Client: The target is a nucleotidyltransferase domain-containing protein from Desulfovibrionales.
Target: MDTQEALALARDYVYRVKQILDYDSAYLFGSYAAGHQDQYSDVDIGIIVSETDENYLNLMKNLYRIRRELDVRIEPHLYIQGHDPLDFAEYVVKSGIRL
Starting antibody: VH: EVQLVQSGAEVKKPGASVKVSCKASGYTSTYGFVYWVRQAPGQGLEWIGEIALHNLSTNFNEKFKSRATLTVDTSTSTAYLELSSLRSEDTAVYYCARGLYLRYWGQGTLVTVSS VL: DIQMTQSPSSLSASVGDRVTITCKASQNIYKKLAWFQQKPGKAPKGLIYSASSLRSGVPSRFSGSGSGTDFTLTISSLQPEDFATYYCQQSESTPYTFGQGTKVEIK

The predicted pose of the binder on its target:
């Protein structure tokens, strides 16, 4: 799978996620965004949300459900602003491809 | 809780250099950036540059690129801005900031450049 | 460099007024726009990020809207503590430029 195919898949995924989660932005990042993917690479999708009281694990459960319904190569990453101690969202926004 | 504490005010002569420190407490960031912003008296905010914590790469506003140096001491969680060849127009409050959309700000460091 | 132009540069308003501040980017910045409030002698404080997302602890009378090049900060009912200078900032590409600021003063 090349970067264009990964982008199309990722855009379908985040469209479905938008139906159940009002995220601020989403990005394709990792090997597909950097152009050094191989046949075993995950489609890494970063989803950035506002600060929320919703349970993180419940949100991730829904993201993995949509993943199973679409393509298991997708690896969803949820970043809640204010709850990102390693600042992964900052890296994702600066290095990823906007979806 | 993340806190950014900056070094104290400085008075410098034209042509000198200044080094402002910004110590982070709370959490150790791996993939974050340290941003530097200044504000001359009565003026707006001006973005100076950034340093990435994971690889120490930098980006600068071209206005400052030849005179500014950004460094980080990871053992002390302290970032530094050094500005050389100071002019009177470099008189400003210098801020460090961190987090996506500049979530966290230091208290500011007044640097006064006067002859 | 992306230029950010705020309007107006200053305004006078009374407590209870609806205040609207605009910010225009010289090129598409999508929703990579933040709004800050600054009071004299203090560091800026984030109000809005991603154009319209309200930071935790910021009163709901503050709202942001827009995408692309045209953005708006609205204060629905101005309070005494809202007299300050407001800045927008883009984070689409470095240098991450600020607008020139809008000073909101008591009438």
């Amino acid at each position: 799978m090349d970067t264009q195919e990964a982008l199309a898949l990722a855009r379908d995924y985040v469209y479905r996620v938008k139906q159940i989660l009002d995220y601020d932005s989403a990005y394709l990042f990792g090997s597909y965004a950097a152009g050094h993917q191989d046949q075993y690479s995950d489609v890494d999708i970063g989803i950035i949300v506002s600060e929320t009281d919703e349970n993180y694990l419940n949100l991730m459960k829904n993201l993995y459900r949509i993943r199973r319904e679409l393509d298991v190569r997708i690896e969803p990453h949820l970043y809640i602003q204010g709850h990102d101690p390693l600042d992964f969202a900052e890296y994702v926004v600066k290095s990823g491809i906007r979806l | 809780e993340v806190q950014l504490v900056q070094s104290g005010a400085e008075v410098k002569k034209p042509g000198a250099s200044v080094k402002v420190s910004c110590k982070a407490s709370g959490y150790t960031s791996t993939y974050g950036f340290v941003y530097w912003v200044r504000q001359a008296p009565g003026q707006g905010l001006e973005w100076i540059g950034e340093i990435a914590l994971h690889n120490l790469s930098t980006n600068f506003n071209e206005k400052f690129k030849s005179r500014a140096t950004l460094t980080v001491d990871t053992s002390t969680s302290t970032a530094y801005l050094e500005l050389s060849s100071l002019r009177s127009e470099d008189t400003a409050v210098y801020y460090c900031a961190r987090g996506l959309y500049l979530r966290y700000w230091g208290q500011g460091t007044l640097v006064t450049v006067s002859s | 460099d992306i230029q950010m132009t705020q309007s107006p540069s200053s305004l006078s308003a009374s407590v209870g007024d609806r205040v609207t501040i605009t910010c225009k980017a010289s090129q598409n910045i999508y929703k990579k726009l933040a709004w800050f409030q600054q009071k004299p002698g203090k560091a800026p404080k984030g109000l809005i990020y991603s154009a319209s997302s309200l930071r935790s602890g910021v009163p709901s009378r503050f709202s942001g809207s827009g995408s692309g090049t045209d953005f708006t900060l609205t204060i629905s009912s101005l309070q005494p503590e809202d007299f300050a200078t407001y800045y927008c900032q883009q984070s689409e590409s470095t240098p991450y430029t600020f607008g020139q600021g809008t000073k909101v003063e008591i009438k």
All structures and binding outcomes discussed here come from computation, and none has been measured. The first variant combines heavy Y31L, E50Y and L100N, counting residues in order along each chain. In the starting antibody, Tyr31 in CDR-H1 shares a backbone-to-backbone hydrogen bond with target Leu86 and rests against Phe88 and Tyr91. Glu50 in CDR-H2 forms a salt bridge with target Lys94, and Leu100 in CDR-H3 sits against Glu90 and Val93. How does the triple change fare?

Consultant: It scores far below the starting antibody, which remains the incumbent. No trustworthy pose is predicted, so the new contacts can't be read. One inference is that the variant gives up too much at once, including the negative charge facing Lys94, but the three mutations are not separated.

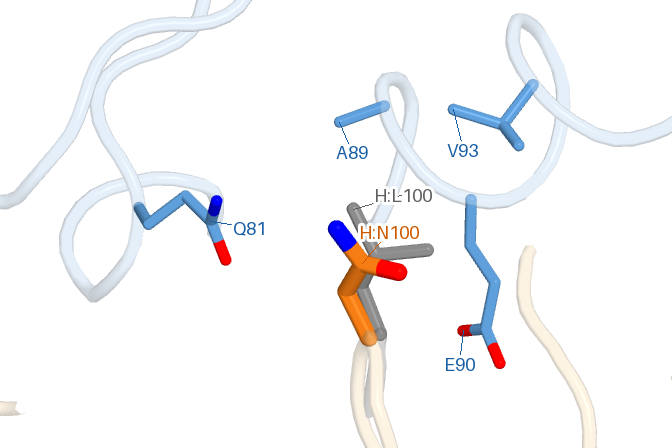
Close-up of heavy L100N laid onto the earlier design's pose, with the old side chain gray, the new one orange and target Gln81, Ala89, Glu90 and Val93 blue. The close-ups each come from a single predicted structure, whose polar contacts are dashed; some don't hold up in repeat predictions, and the text doesn't count them.

Client: The next variant carries heavy T30I, F33Y and H54F. Thr30 makes only slight contact with target Leu86, Phe33 lies against Glu90 and Lys94, and His54 in CDR-H2 rests on Tyr91. What do the predictions say?

Consultant: Predicted affinity is higher, and this variant becomes the incumbent. Ile30 now contacts Leu86 and shares a backbone-to-backbone hydrogen bond with it. Tyr33 and Phe54 keep their predecessors' partners, while heavy Ser29 gains contact with Asp87. Greasy Ile plausibly suits Leu86 better than Thr does, though no single mutation can claim the gain.

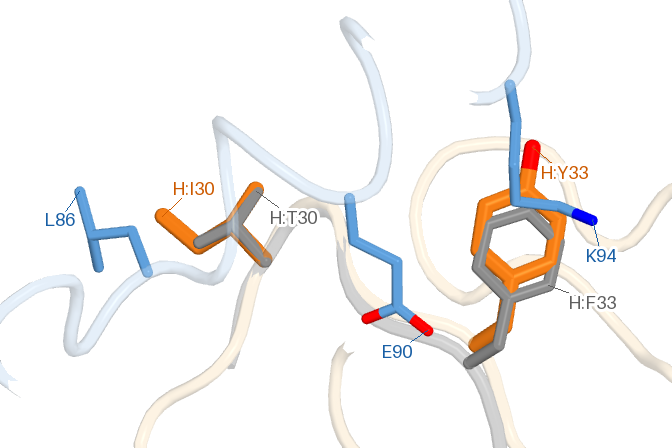
Close-up of heavy F33Y and T30I with target Leu86, Glu90 and Lys94.

Client: Now heavy N55D alone. Asn55 is in CDR-H2 and has no steady contact with the target. Does a negative charge there matter?

Consultant: Hardly at all: the variant scores level with the incumbent, which stays in place. Asp55 has no steady target contact either, so the added charge probably has little nearby to act on.

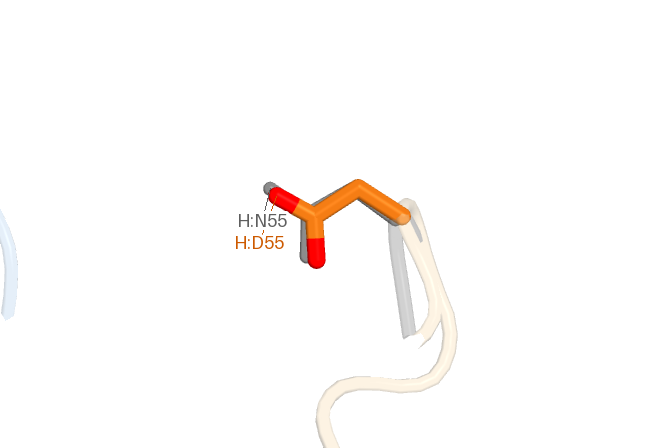
Close-up of heavy N55D, with no target residue close enough to be drawn.

Client: What about heavy L100K by itself? In CDR-H3, Leu100 sits against target Glu90 and Val93, so Lys would bring a positive charge close to an acidic residue.

Consultant: This is a much poorer predicted binder, and the incumbent is unchanged. The model offers no reliable pose, so a Lys100–Glu90 pairing can't be confirmed. The likely cost is replacing a greasy side chain with a charged one beside Val93.

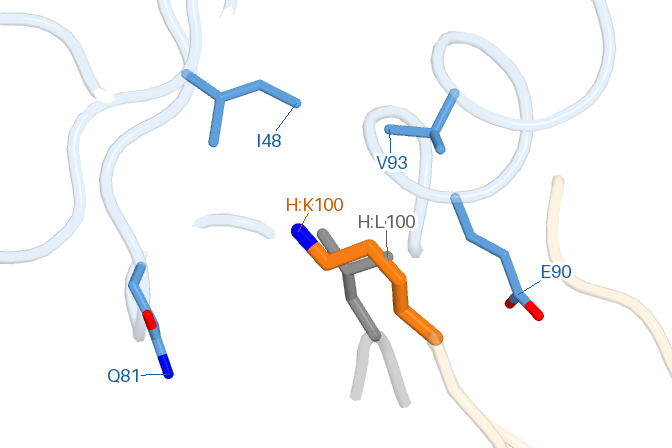
Close-up of heavy L100K with target Ile48, Gln81, Glu90 and Val93.

Client: Consider heavy I30L with Y31H. Both old residues share backbone-to-backbone hydrogen bonds with target Leu86. Ile30 also rests on Leu86, and Tyr31 on Phe88. These look like modest swaps. Are they?

Consultant: The pair is computed to be unfavorable, so the incumbent holds. Leu30 loses steady contact with the target. His31 still meets Phe88 but no longer bonds to Leu86, while heavy Tyr33 gains a hydrogen bond from its backbone to Glu90. The lost Leu86 contacts probably outweigh that gain, but which mutation is responsible remains open.

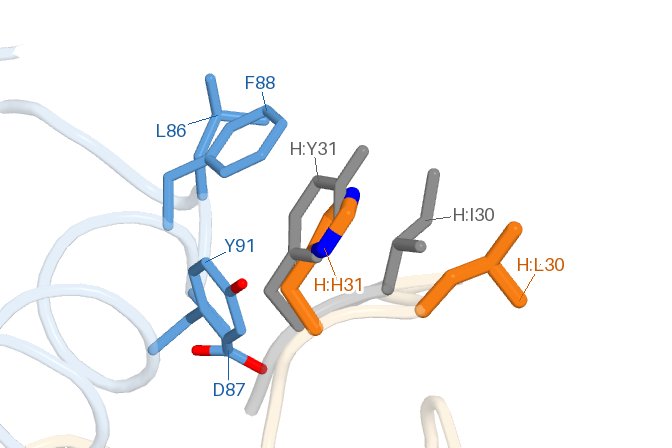
Close-up of heavy Y31H and I30L with target Leu86, Asp87, Phe88 and Tyr91.

Client: Turning to the light chain, Y30D changes a CDR-L1 residue that lies against target Arg98. Would an acidic side chain do as well there?

Consultant: About as well, by prediction; with no clear difference, the incumbent is kept. Asp30 makes only slight contact with Arg98. Light Tyr49 shifts from Ser50 and Glu51 to Asp24, light Ser56 gains a hydrogen bond to Glu51, and light Lys32 no longer sits near the like-charged Arg98. These gains and losses may roughly cancel.

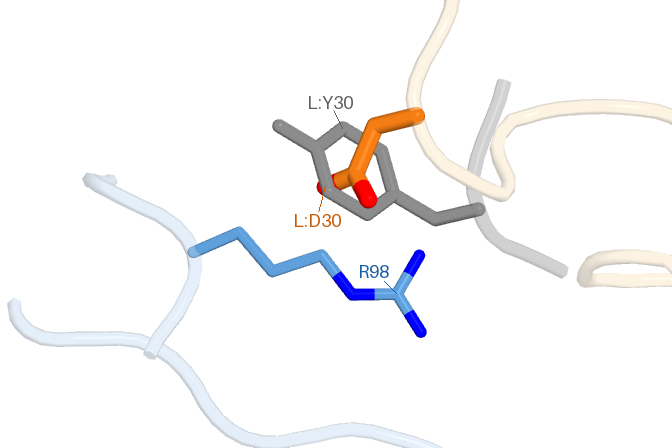
Close-up of light Y30D with target Arg98.

Client: The next variant joins heavy G32T, Y35W and Y101F. Gly32 lightly touches target Leu86, Asp87 and Glu90. Tyr35 both hydrogen-bonds to Glu90 and rests against it, and Tyr101 in CDR-H3 grazes Gln81. What follows?

Consultant: Predicted affinity is much lower, and the incumbent stands. No dependable pose emerges to show the new contacts. Trp is larger than Tyr and may fit poorly beside Glu90, but the other two mutations could also contribute.

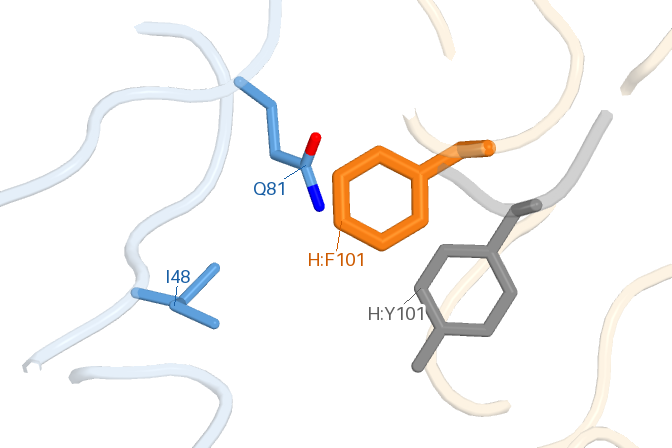
Close-up of heavy Y101F laid onto the earlier design's pose, with target Ile48 and Gln81.

Client: Next is light Y96Q, a single mutation in CDR-L3. Tyr96 hydrogen-bonds to target Lys94. Can Gln replace it?

Consultant: Yes, according to the model: the variant scores above the incumbent and takes its place. Gln96 itself has only slight contact with Lys94. The notable gain is nearby, where light Glu92 forms a salt bridge with target Arg98. That pairing of opposite charges may explain the improvement better than anything Gln96 touches directly.

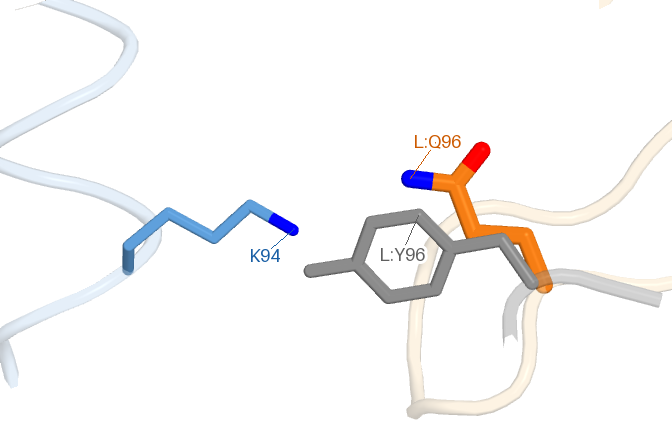
Close-up of light Y96Q with target Lys94.

Client: Heavy T28I puts a greasy residue in CDR-H1, where Thr28 lightly touches target Pro85 and Leu86. How does that compare?

Consultant: It is a poorer predicted binder, so Thr28 stays in the incumbent. Ile28 has no steady target contact. Heavy Tyr27 moves from Asp87 to Pro85, losing its hydrogen bond, and heavy Ile30 loses its backbone bond with Leu86. Heavy Leu100 gains contact with Ala89 and Val93, without rescuing the score. Perhaps a bulkier, nonpolar side chain doesn't suit this stretch of the loop.

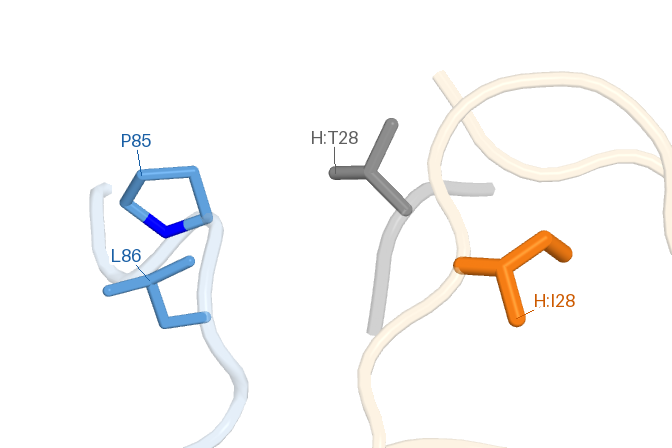
Close-up of heavy T28I with target Pro85 and Leu86.

Client: Then heavy F54W comes together with light K32R. Phe54 rests on target Tyr91. Lys32, in CDR-L1, hydrogen-bonds to Tyr27 but sits near Arg98, which has the same charge. Does the pair help?

Consultant: The combination is computed to be favorable and becomes the incumbent. Trp54 keeps the contact with Tyr91. Arg32 hydrogen-bonds to both Ser25 and Tyr27 and reaches Val93, though the like charge of Arg98 remains close. Arg's larger, more hydrogen-bond-rich side chain may help, but the share owed to each mutation is unknown.

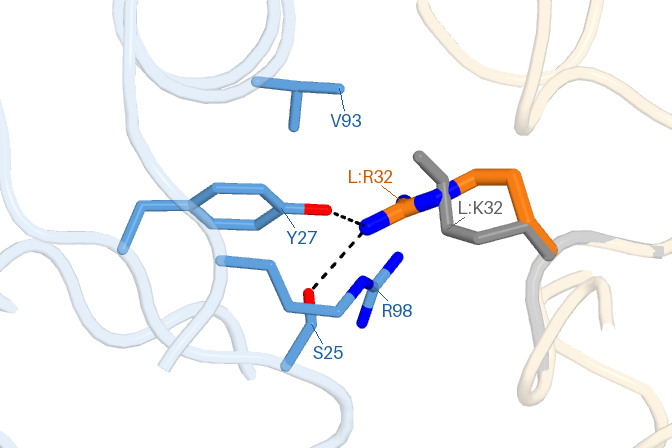
Close-up of light K32R with target Ser25, Tyr27, Val93 and Arg98.

Client: The following variant has heavy Y27R plus light Y30N and R32N. Heavy Tyr27 contacts and hydrogen-bonds to target Asp87. Light Tyr30 lies on Arg98, and light Arg32 has the contacts just described. What is the result?

Consultant: It scores far below the incumbent, which is retained. There is no reliable pose to examine. Arg27 would bring a charge opposite to Asp87's, so simple charge matching doesn't explain the drop. Shorter Asn at light 32 may lose some of Arg's reach, but the mutations can't be disentangled.

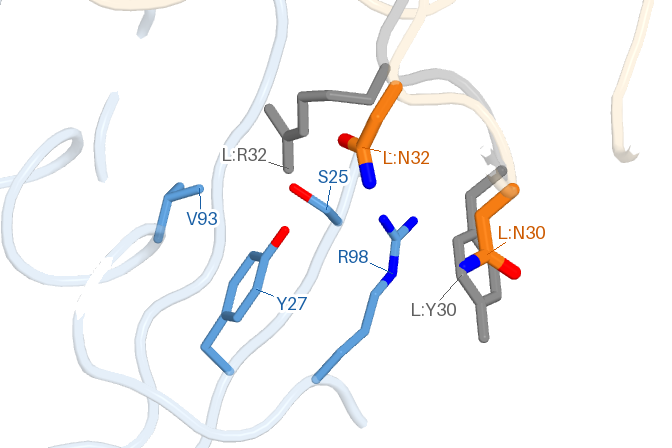
Close-up of light R32N and Y30N with target Ser25, Tyr27, Val93 and Arg98.

Client: Take heavy Y27F with L100D. Tyr27 still contacts and hydrogen-bonds to target Asp87, and Leu100 now rests on Glu90. Where does this land?

Consultant: Below the incumbent in predicted affinity, so neither mutation is carried forward. Phe27 only grazes Asp87. Asp100 stays against Glu90 and gains a hydrogen bond through its own backbone, but puts two negative charges close together. Heavy Ser29 switches its hydrogen bond from Asp87 to the backbone of Leu86, and heavy Ile30 loses its Leu86 contacts. A charged residue at 100 may suit the site less than Leu, as the Lys variant also suggests, though Y27F could share the blame.

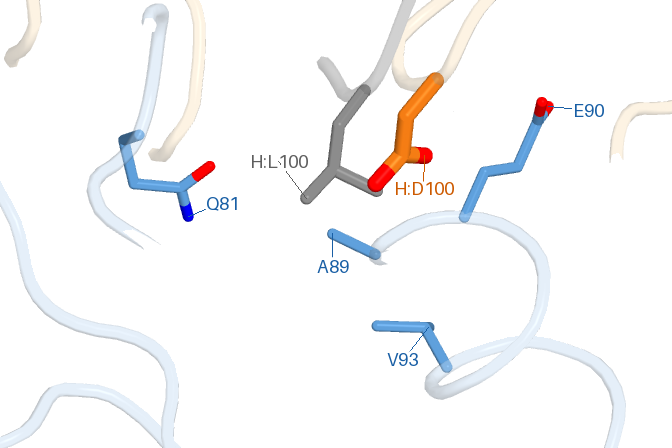
Close-up of heavy L100D with target Gln81, Ala89, Glu90 and Val93.

Client: Heavy Y35Q is paired here with light Y30I. Tyr35 hydrogen-bonds to and rests on target Glu90; light Tyr30 lies against Arg98. Is Gln's polarity enough?

Consultant: Apparently not in this pairing, which is a much poorer predicted binder. The incumbent remains, and the new pose is too uncertain to interpret. Gln is polar but lacks Tyr's aromatic ring, a plausible loss beside Glu90. The contribution of light Y30I is not isolated.

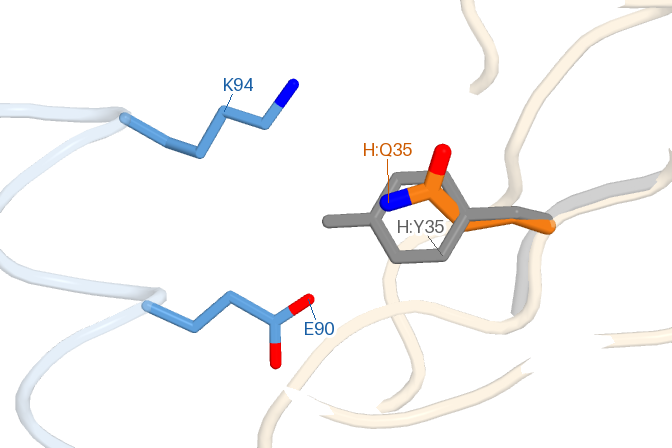
Close-up of heavy Y35Q laid onto the earlier design's pose, with target Glu90 and Lys94.

Client: What if heavy Y35L is combined with light R32K? The same Tyr35 contacts with target Glu90 are at stake, along with Arg32's hydrogen bonds to Ser25 and Tyr27 and its contact with Val93.

Consultant: The variant is computed to be strongly unfavorable, leaving the incumbent in place. Again, no pose is dependable enough to show what replaces those contacts. Leu can't supply Tyr's side-chain hydrogen bond, which may matter, but the effect of returning light 32 to Lys is not separated.

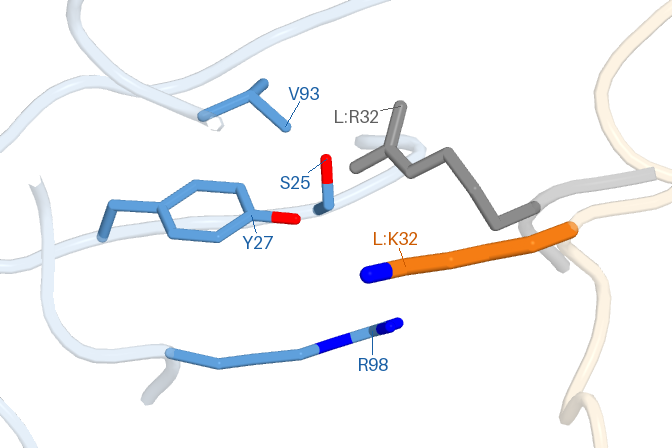
Close-up of light R32K with target Ser25, Tyr27, Val93 and Arg98.

Client: Light Y49V is a single framework mutation. Tyr49 rests on target Ser50 and Gln81, and its side chain hydrogen-bonds to the backbone of Glu51. Can Val take over?

Consultant: Not by these predictions: it scores below the incumbent, which keeps Tyr49. Val49 only skims Gln81. Heavy Arg103 gains a salt bridge with Glu51, and light Ser56 a hydrogen bond to it through its backbone, yet the score still falls. Val is smaller and has no hydroxyl, which probably leaves a gap in the contact.

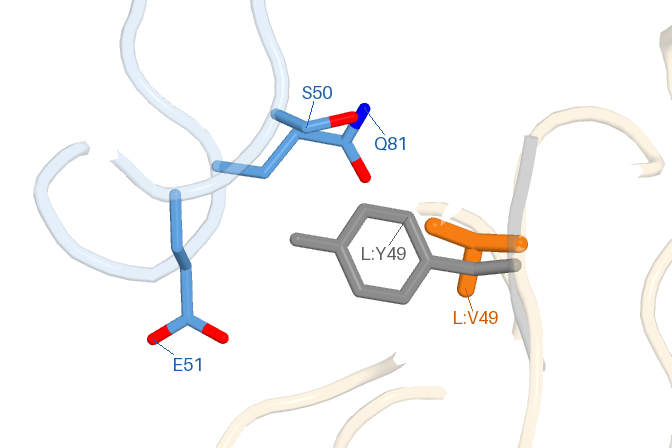
Close-up of light Y49V with target Ser50, Glu51 and Gln81.

Client: Heavy T28L revisits CDR-H1. In the incumbent, Thr28's side chain hydrogen-bonds to the backbone of target Pro85. What happens with Leu?

Consultant: Predicted affinity is far lower, so Thr28 is kept. Leu28 finds no steady target contact, and heavy Ile30 and Tyr31 both lose their backbone bonds with Leu86. As with Ile, a larger nonpolar side chain seems ill suited here, and Leu cannot replace Thr's hydrogen bond.

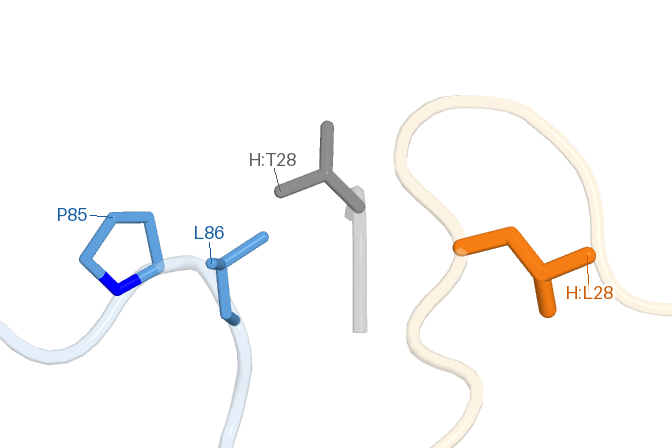
Close-up of heavy T28L with target Pro85 and Leu86.

Client: Another variant combines heavy I30R and Y31S with light Y30D. Ile30 and Tyr31 hold target Leu86 through backbone bonds; Ile30 also rests on Leu86, and Tyr31 on Phe88 and Tyr91. Light Tyr30 lies on Arg98. How does it score?

Consultant: Far below the incumbent, which is unchanged. No credible pose is available. Light Y30D was nearly neutral alone in an earlier incumbent, so suspicion falls on the heavy-chain pair: Arg is charged where Ile is greasy, and Ser lacks Tyr's ring. That remains an inference.

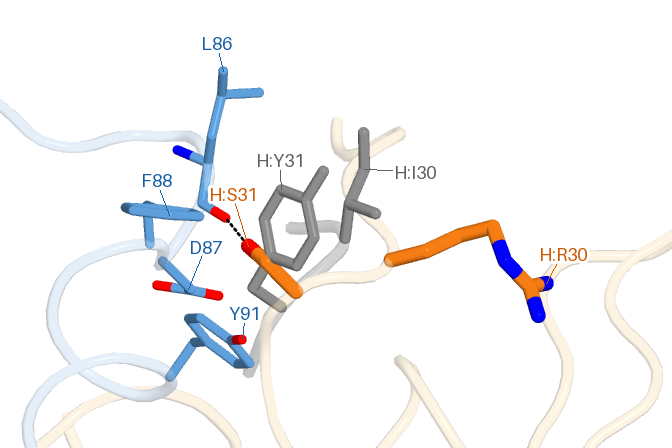
Close-up of heavy Y31S and I30R with target Leu86, Asp87, Phe88 and Tyr91.

Client: Which design finishes as the best?

Consultant: The incumbent formed by adding heavy F54W and light K32R. Relative to the start, it carries heavy T30I, F33Y and H54W, and light K32R and Y96Q. It scores far above the starting antibody, with moderate confidence in its predicted interface.
Final design: VH: EVQLVQSGAEVKKPGASVKVSCKASGYTSIYGYVYWVRQAPGQGLEWIGEIALWNLSTNFNEKFKSRATLTVDTSTSTAYLELSSLRSEDTAVYYCARGLYLRYWGQGTLVTVSS VL: DIQMTQSPSSLSASVGDRVTITCKASQNIYKRLAWFQQKPGKAPKGLIYSASSLRSGVPSRFSGSGSGTDFTLTISSLQPEDFATYYCQQSESTPQTFGQGTKVEIK

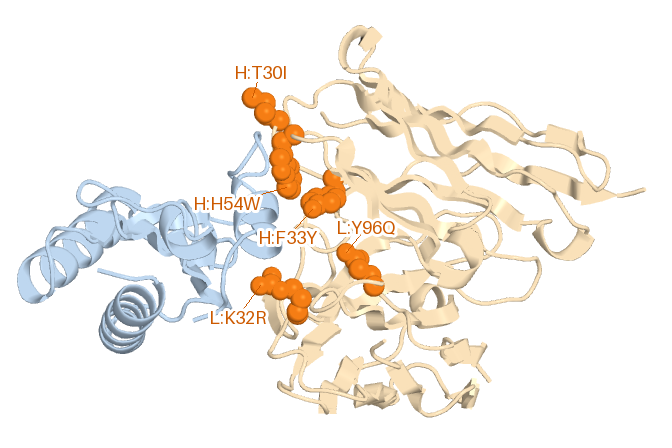
The whole final complex, with the target pale blue, the binder pale orange and the side chains that differ from the start shown as orange spheres.

Client: So what does this target want from a binder?

Consultant: The predictions favor a CDR-H1 that follows the target's 85–87 loop. Heavy Thr28 should stay small and polar, since Ile and Leu each score lower alone. Greasy Ile30 and aromatic Tyr31 look worth keeping beside Leu86 and Phe88, though their replacements were tested only in combinations. The same doubt applies to Tyr27 beside Asp87.

On the helix, Tyr35 pairs with Glu90; every variant replacing it scores far lower, always with other mutations present. Aromatic residues at heavy 33 and 54 suit Glu90, Lys94 and Tyr91, and Glu50 offers Lys94 an opposite charge. Heavy 100 favors greasy Leu: Lys fails alone, while Asn and Asp fail in company.

On the light chain, the predictions favor Tyr49 over Val, and Gln96 over Tyr, with Glu92 pairing with Arg98. Arg32 appears in the best design, but its own effect is unproven. Light 30 tolerates Asp in one background, and heavy 55 accepts Asp with little change. The main things to avoid are bulky nonpolar residues at heavy 28, charge at heavy 100, and the loss of Tyr at light 49.